Redesigning a minibinder against a DUF317 protein

The target is a DUF317 domain-containing protein from Actinomadura bangladeshensis.

Target sequence: MQADRTWVVPQGDPAAVMDAVLRTLAALNWKDVTRQGWTVHARTGSRLAFRLWGAYLAPGRRRFPVRTTVSVASSPSGPAVTMSVAGDEGWYAVRLPIVDRLLAEAATTLHTALENATIHTANDTGY

Starting binder: LKELIAEIASYMQELAKYLGGIMEHNYYEFMQYVNDPDEEIDEDELKSGLEEMKAAVAAAKAAAQ

A model of the two together, with the target as the first chain:
Amino acid sequence: MQADRTWVVPQGDPAAVMDAVLRTLAALNWKDVTRQGWTVHARTGSRLAFRLWGAYLAPGRRRFPVRTTVSVASSPSGPAVTMSVAGDEGWYAVRLPIVDRLLAEAATTLHTALENATIHTANDTGY
Amino acid sequence: LKELIAEIASYMQELAKYLGGIMEHNYYEFMQYVNDPDEEIDEDELKSGLEEMKAAVAAAKAAAQ
Repeated sequence: MQADRTWVVPQGDPAAVMDAVLRTLAALNWKDVTRQGWTVHARTGSRLAFRLWGAYLAPGRRRFPVRTTVSVASSPSGPAVTMSVAGDEGWYAVRLPIVDRLLAEAATTLHTALENATIHTANDTGY
Repeated sequence: LKELIAEIASYMQELAKYLGGIMEHNYYEFMQYVNDPDEEIDEDELKSGLEEMKAAVAAAKAAAQ
């Protein structure tokens, strides 16, 4: 399961947008954050905790493992941000409606935070 | 590492006495995970998981009284 989002930051500065992405991931406690040029990879949750508690117990749901890739690219309308979010549960992932819902919720949460933070870079620098 | 895994498994089986099939399924998933050669097992996460499992068993026993 994977969720993708793309948006543009009109009049934004690509470097400032990338900094906002990194700060947002840190603020949301995403880990293993690595940057390769204009692409950032990160993870959240815990495969181990999810295997101990599962999707039907709160300790497992709270730690549902997710990975993200966020890229910033130039476009005629300003920097374009592409976000991809996928489940990180590993080898044995039973496709369940609750797991799909957990992924969708994680994607919405990250998208909202990233969009707000990156749009604010244009507001902060726009006079 | 093997000792932590065995201890966690024992507490999961104990907790299954109270939670039934949910925990029996989780036990299966956990054992597959720790035996997967492609998975990196973090000892600190195992220690934390053990403490959480101990607490859960204690809580289940208290509630059953």

All structures and outcomes here come from computation, and none has been measured in an experiment.

The first mutant is E39R+L46V+E52D. Binder Glu39 forms a salt bridge with target Arg47, Leu46 rests on target Leu48, and Glu52 hydrogen-bonds to target Trp53 while pairing with target Arg63. With these swaps, the binder is predicted to hold the target less firmly. Val46 still reaches Leu48, but both salt bridges disappear. Arg39 probably suffers from facing another positive charge, and Asp52 seems too short for its old partners.

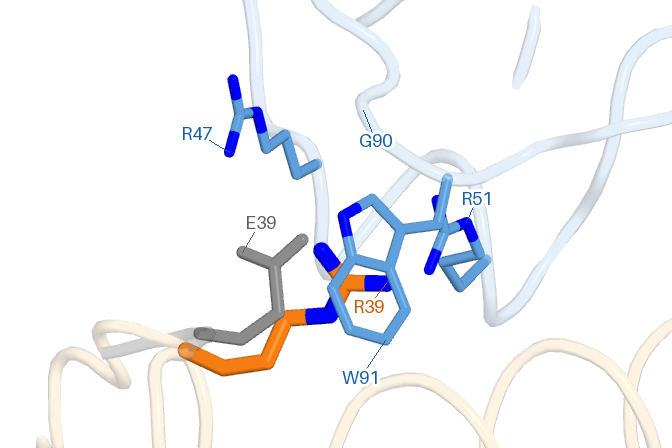
E39R beside target Arg47, Arg51 and Trp91, with the old side chain gray, the new one orange and target residues blue. Dashes in these pictures mark polar contacts in a single prediction; the text counts only contacts that most of the models share.

Again from the starting binder, I8L+L46V+E52D repeats two of those swaps and changes Ile8, which grazes target Leu52. Honestly, this mutant looks like a wash in the predictions. Leu8 settles against Leu52, while Val46 and Asp52 make only faint contact. That points to E39R as the earlier problem, though Leu8 could be offsetting a loss here.

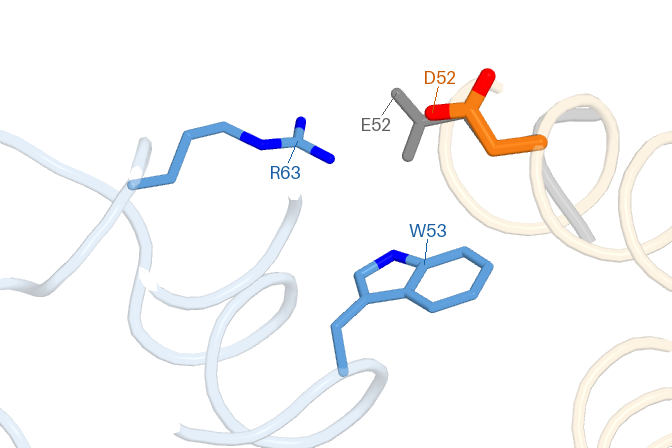
E52D with target Trp53 and Arg63.

Next is E29R+Y33L+G49L. On the second helix, Glu29 touches target Tyr92, and Tyr33 lies across target Arg47, Leu48 and Arg51. Gly49, on the third, hardly reaches target Leu52. This variant shows better predicted binding and becomes the working design. Leu49 covers target Leu48, Ala49 and Leu52, Leu33 keeps the tyrosine's partners, and Arg29 makes a backbone hydrogen bond with Arg51 despite their like charges. Burying a greasy patch that glycine left open is a plausible reason, but no swap is tested alone.

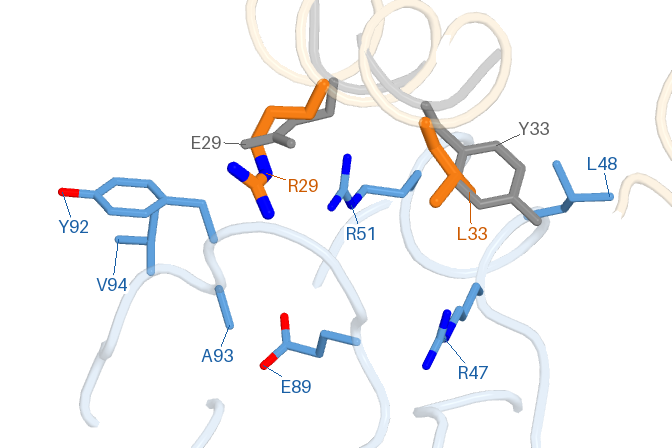
E29R and Y33L among target Arg47, Leu48, Arg51 and Tyr92.

M12Q+I22L changes Met12, which leans on target Leu52, and Ile22, a loop residue against target Leu57. Assuming the binder acquires both, the complex is expected to be more stable, and this becomes the working design. Gln12 keeps the contact and adds a hydrogen bond to the Leu52 backbone, while Leu22 spans target Tyr56 and Leu57. Binder Leu19 and Met23 also close in on Leu57, so better coverage of that target loop may contribute.

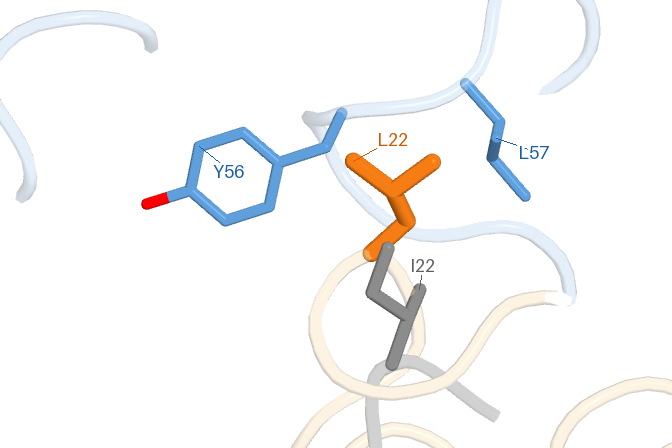
I22L with target Tyr56 and Leu57.

L1S+L19K replaces Leu1, which has no lasting target contact, and Leu19, on the first helix against target Leu57. With this pair, the modelled binder holds the target more firmly, so both swaps join the working design. Ser1 stays clear of the target and Lys19 still lies on Leu57, as lysine's long carbon chain allows. The contacts don't explain the gain.

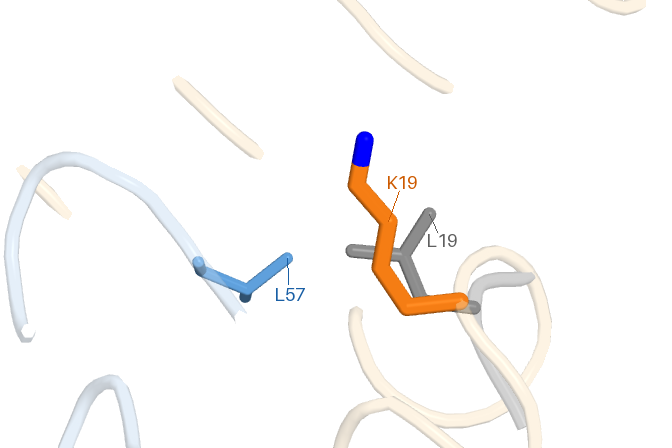
L19K with target Leu57.

K19Y+F30V changes that lysine along with Phe30, which sits on target Arg51 and Leu52 from the second helix. Honestly, the prediction looks like a large step backward. Both new residues keep the old partners, although binder Ile41 leaves target Leu48. Valine may fill too little of the ring's space, but Tyr19 could share the blame.

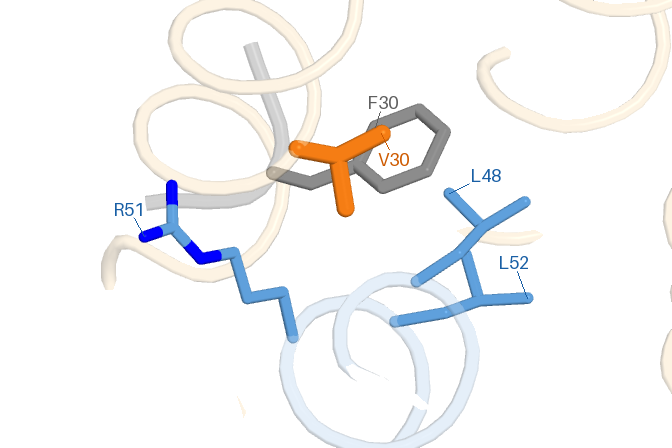
F30V with target Leu48, Arg51 and Leu52.

N26Q+A56L enlarges two residues that meet target Trp53: Asn26 hydrogen-bonds to its backbone, and Ala56 rests against it. The variant shows poorer predicted binding. Gln26 bonds to the backbone of target Phe50 and Arg51 instead, and Leu56 reaches target Pro59, but binder Leu15 and Glu52 lose their packing and hydrogen bond, respectively, with Trp53. The extra bulk likely disturbs the fit around the tryptophan.

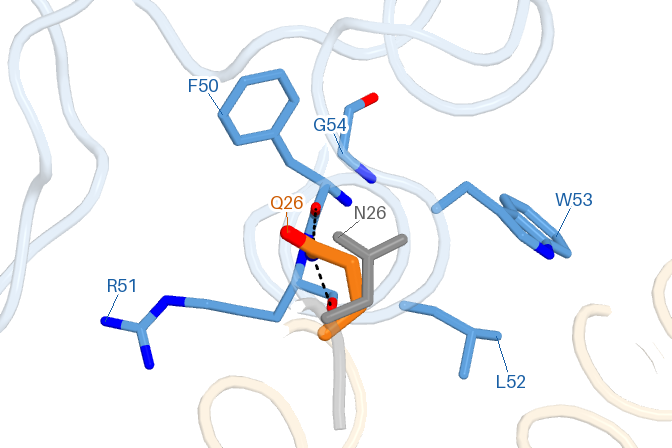
N26Q beside the target stretch from Phe50 to Gly54.

L22V+M53E alters Leu22, on target Tyr56 and Leu57, and Met53, which lies on target Leu52 and Trp53 from the third helix. Assuming the binder acquires these, the computed complex will be far less stable. Val22 loses its hold, and binder Lys19 and Met23 leave Leu57 too. Glu53 stays in contact, but burying a charge against nonpolar side chains is probably costly.

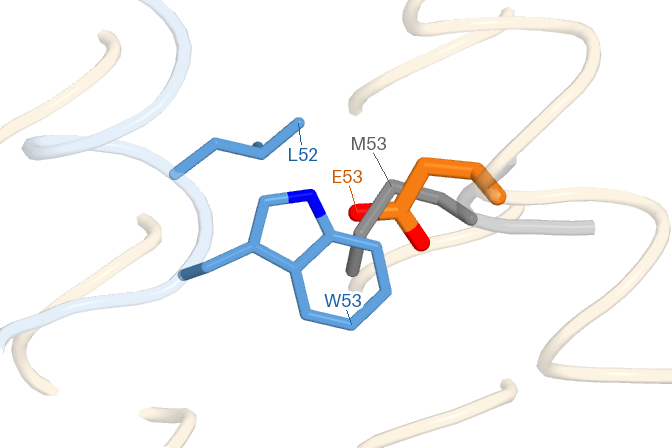
M53E with target Leu52 and Trp53.

F30E+E45W+L46M changes Phe30, on target Arg51 and Leu52, plus Glu45 and Leu46, which both touch target Leu48. Glu45 also hydrogen-bonds to target Ser46. With this trio, the binder is predicted to hold the target much less firmly. No reliable bound arrangement emerges, so new contacts can't be read. A charge in the ring's place or crowding by tryptophan could each be responsible.

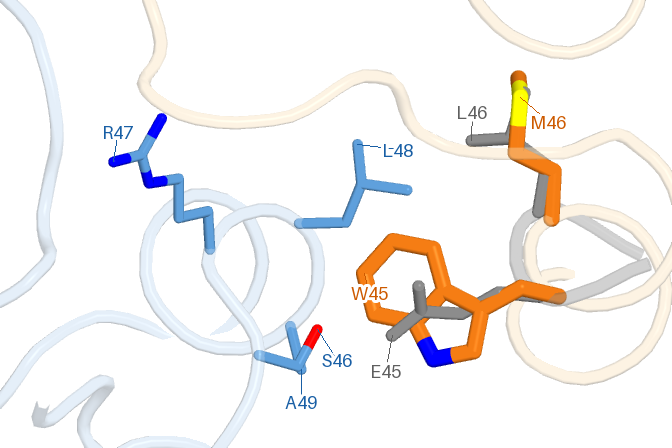
E45W and L46M, laid onto the earlier design's pose, with target Ser46 through Ala49.

F30Q+D42I pairs another swap of that phenylalanine with one at Asp42, a loop residue brushing target Leu48. Honestly, this mutant looks like a big step backward in the model. Neither new residue holds a steady contact, and binder Leu33 slips off target Arg47. Smaller nonpolar, charged and polar replacements for Phe30 have all fared badly, which suggests the ring matters, though each came with other swaps.

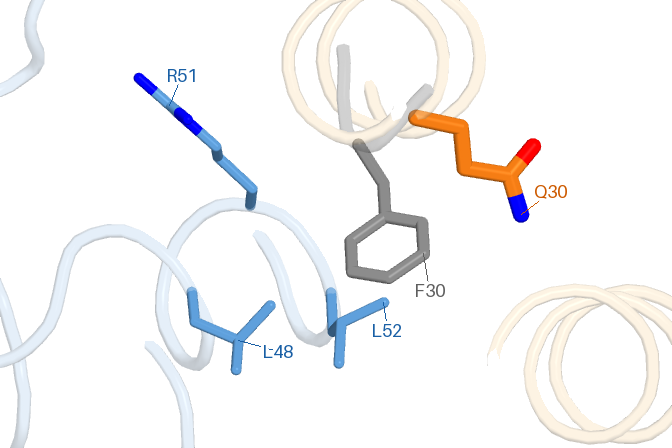
F30Q with target Leu48, Arg51 and Leu52.

In Q32M+E39D+L49Y, the outgoing Gln32 skims target Arg51 and Tyr92, Glu39 pairs with target Arg47, and Leu49 covers target Leu48, Ala49 and Leu52. The variant shows far poorer predicted binding. The model cannot place it with any confidence. Tyrosine may be too large for the leucine's spot, but that is a guess.

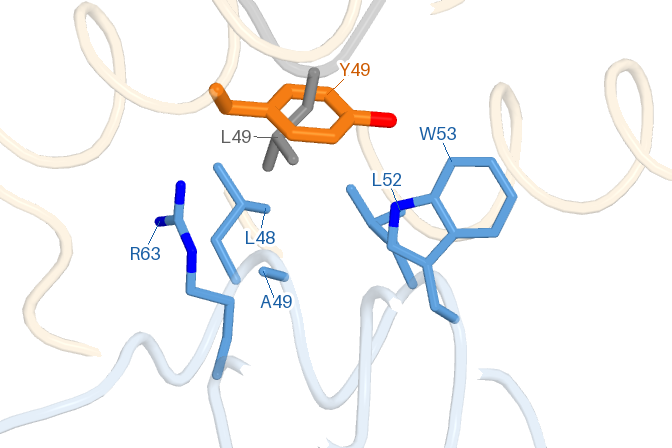
L49Y with target Leu48, Ala49, Leu52 and Trp53.

L33M+L49K revisits Leu49 together with Leu33, which lies over target Arg47, Leu48 and Arg51. Assuming the binder acquires both, the complex is expected to be much less stable. Again there is no trustworthy pose. Methionine is a mild change, so the likelier culprit is lysine's charge on a nonpolar patch. Position 49 seems to need both the right size and a greasy side chain.

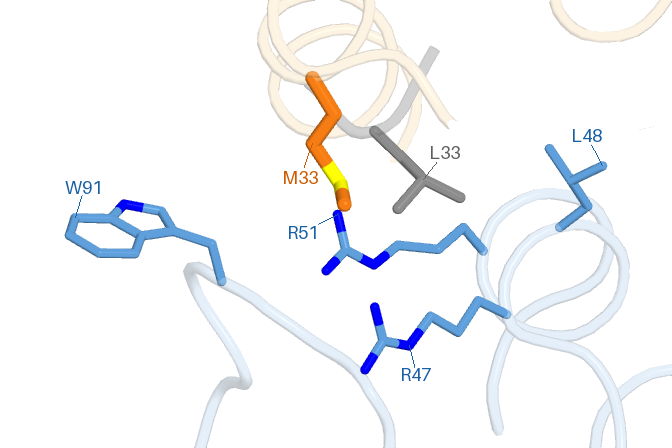
L33M, laid onto the earlier design's pose, with target Arg47, Leu48, Arg51 and Trp91.

L22Y+E39Q+I41W changes three loop residues: Leu22 on target Tyr56 and Leu57, Glu39 paired with target Arg47, and Ile41 on target Leu48. With these, the modelled binder holds the target far less firmly. Tyr22 keeps only Tyr56, and neutral Gln39 gives up the salt bridge. Trp41 stays on Leu48, but binder Leu46 comes off it. The large rings may displace useful packing.

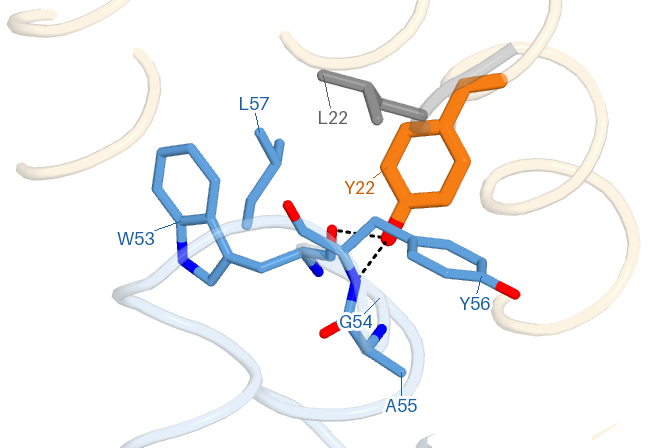
L22Y beside the target stretch from Trp53 to Leu57.

R29Y+E39D+E45S replaces Arg29, with its backbone hydrogen bond to target Arg51, Glu39, paired with target Arg47, and Glu45, which holds target Ser46 and Leu48. Honestly, the computed result looks like a major step backward. Tyr29 keeps its bond and adds packing on target Tyr92 and Val94, and Asp39 keeps the salt bridge. However, Ser45 loses the Ser46 bond and scarcely reaches Leu48, which binder Ile41 also leaves. Uncovering Leu48 may outweigh the added contacts.

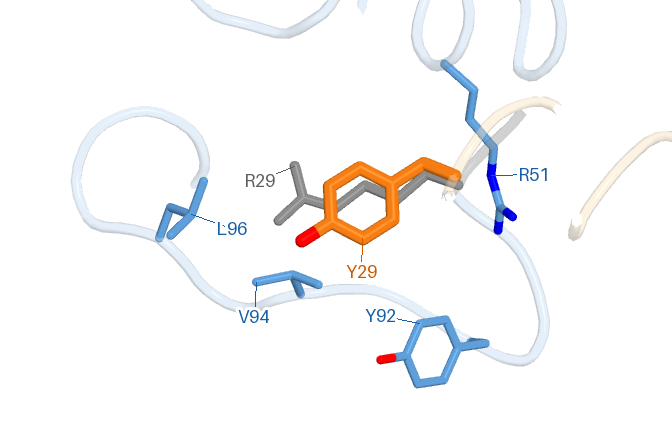
R29Y with target Arg51, Tyr92, Val94 and Leu96.

Q12I+M23I changes Gln12, which packs against target Leu52 and bonds to its backbone, and Met23, on target Leu57. The variant shows poorer predicted binding. Both isoleucines keep their packing partners, but the hydrogen bond goes, binder Ile8 leaves Leu52, and Lys19 leaves Leu57. Isoleucine branches close to the backbone and may fit these spots less well than the flexible originals.

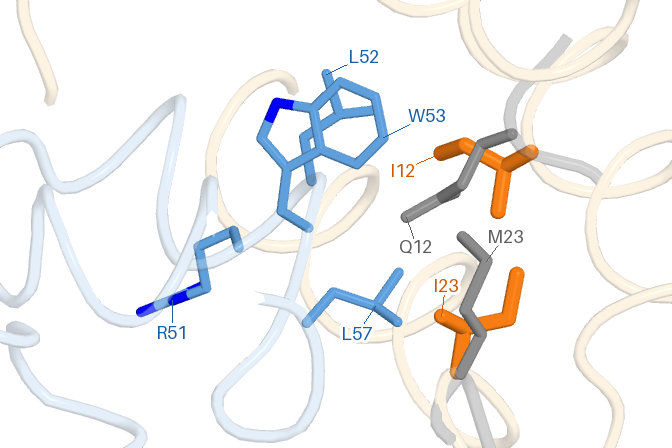
Q12I and M23I with target Arg51, Leu52, Trp53 and Leu57.

I8V+Q12L changes two first-helix residues that touch target Leu52, including the same glutamine. Assuming the binder acquires them, the complex is predicted to be about as stable as before, and the working design stays. Val8 and Leu12 both pack on Leu52. Gln12's hydrogen bond therefore looks dispensable, and its loss alone is unlikely to explain the previous result.

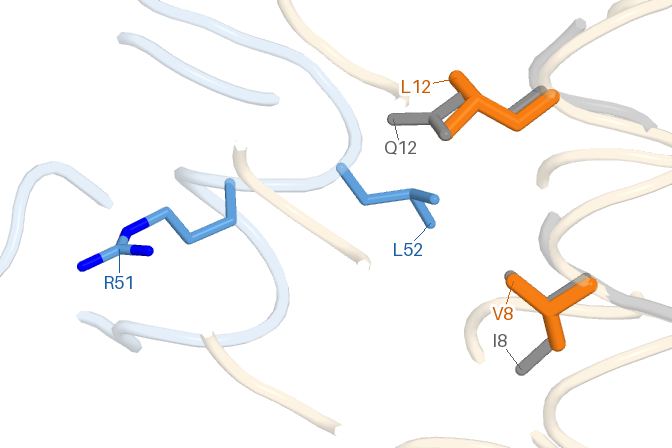
I8V and Q12L with target Arg51 and Leu52.

N26I+Q32I+L33Q alters the second helix, where Asn26 bonds to the backbone of target Trp53, Gln32 skims target Arg51 and Tyr92, and Leu33 covers target Arg47, Leu48 and Arg51. With these swaps, the binder is expected to hold the target less firmly. Ile32 gains target Trp91 and Tyr92, and Gln33 bonds to Arg51 but loses Arg47. Ile26 packs on Trp53 without the hydrogen bond, and binder Arg29 loses its bond too. Those backbone bonds may be worth more than the new contacts.

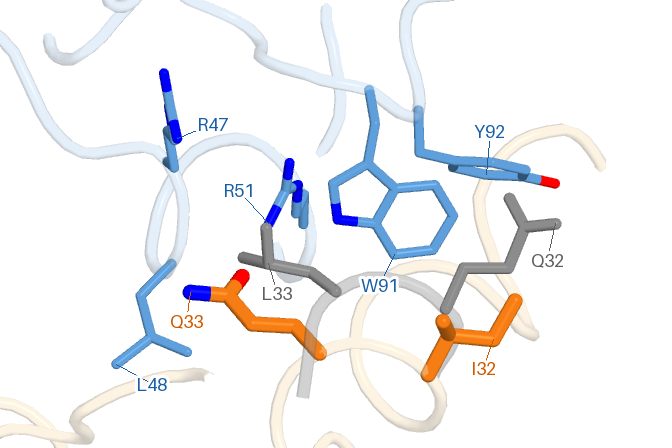
Q32I and L33Q with target Arg47, Leu48, Arg51, Trp91 and Tyr92.

The best design overall carries L1S+M12Q+L19K+I22L+E29R+Y33L+G49L. Its predicted binding is far better than the starting binder's, and its interface is modelled with confidence.

Final binder: SKELIAEIASYQQELAKYKGGLMEHNYYRFMQLVNDPDEEIDEDELKSLLEEMKAAVAAAKAAAQ

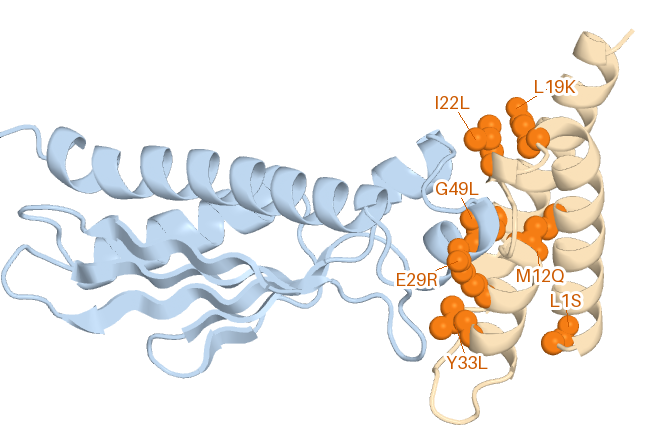
The whole final complex, with the target pale blue, the binder pale orange and side chains that differ from the start as orange spheres.

The predictions favor a binder that covers the target's Leu48, Leu52 and Trp53 with well-fitted nonpolar side chains: phenylalanine at binder position 30, leucine at 33 and 49, and methionine at 53. Leucine at 22, helped by Met23, suits the target's Tyr56 and Leu57. Around that core, they favor Asn26 bonding to the target backbone, an acid at 39 facing target Arg47, and Glu45 reaching target Ser46 and Leu48. Binder positions 8 and 12 appear more forgiving.

Since the swaps came in groups, the cautions are inferences too. The predictions argue against charges at binder positions 30, 49 and 53, shrinking Phe30 or Glu45, large rings at 22, 41, 45 or 49, and a positive charge opposite target Arg47. They also give little reason to reach for target Trp91, Tyr92 and Val94 at the expense of the central patch.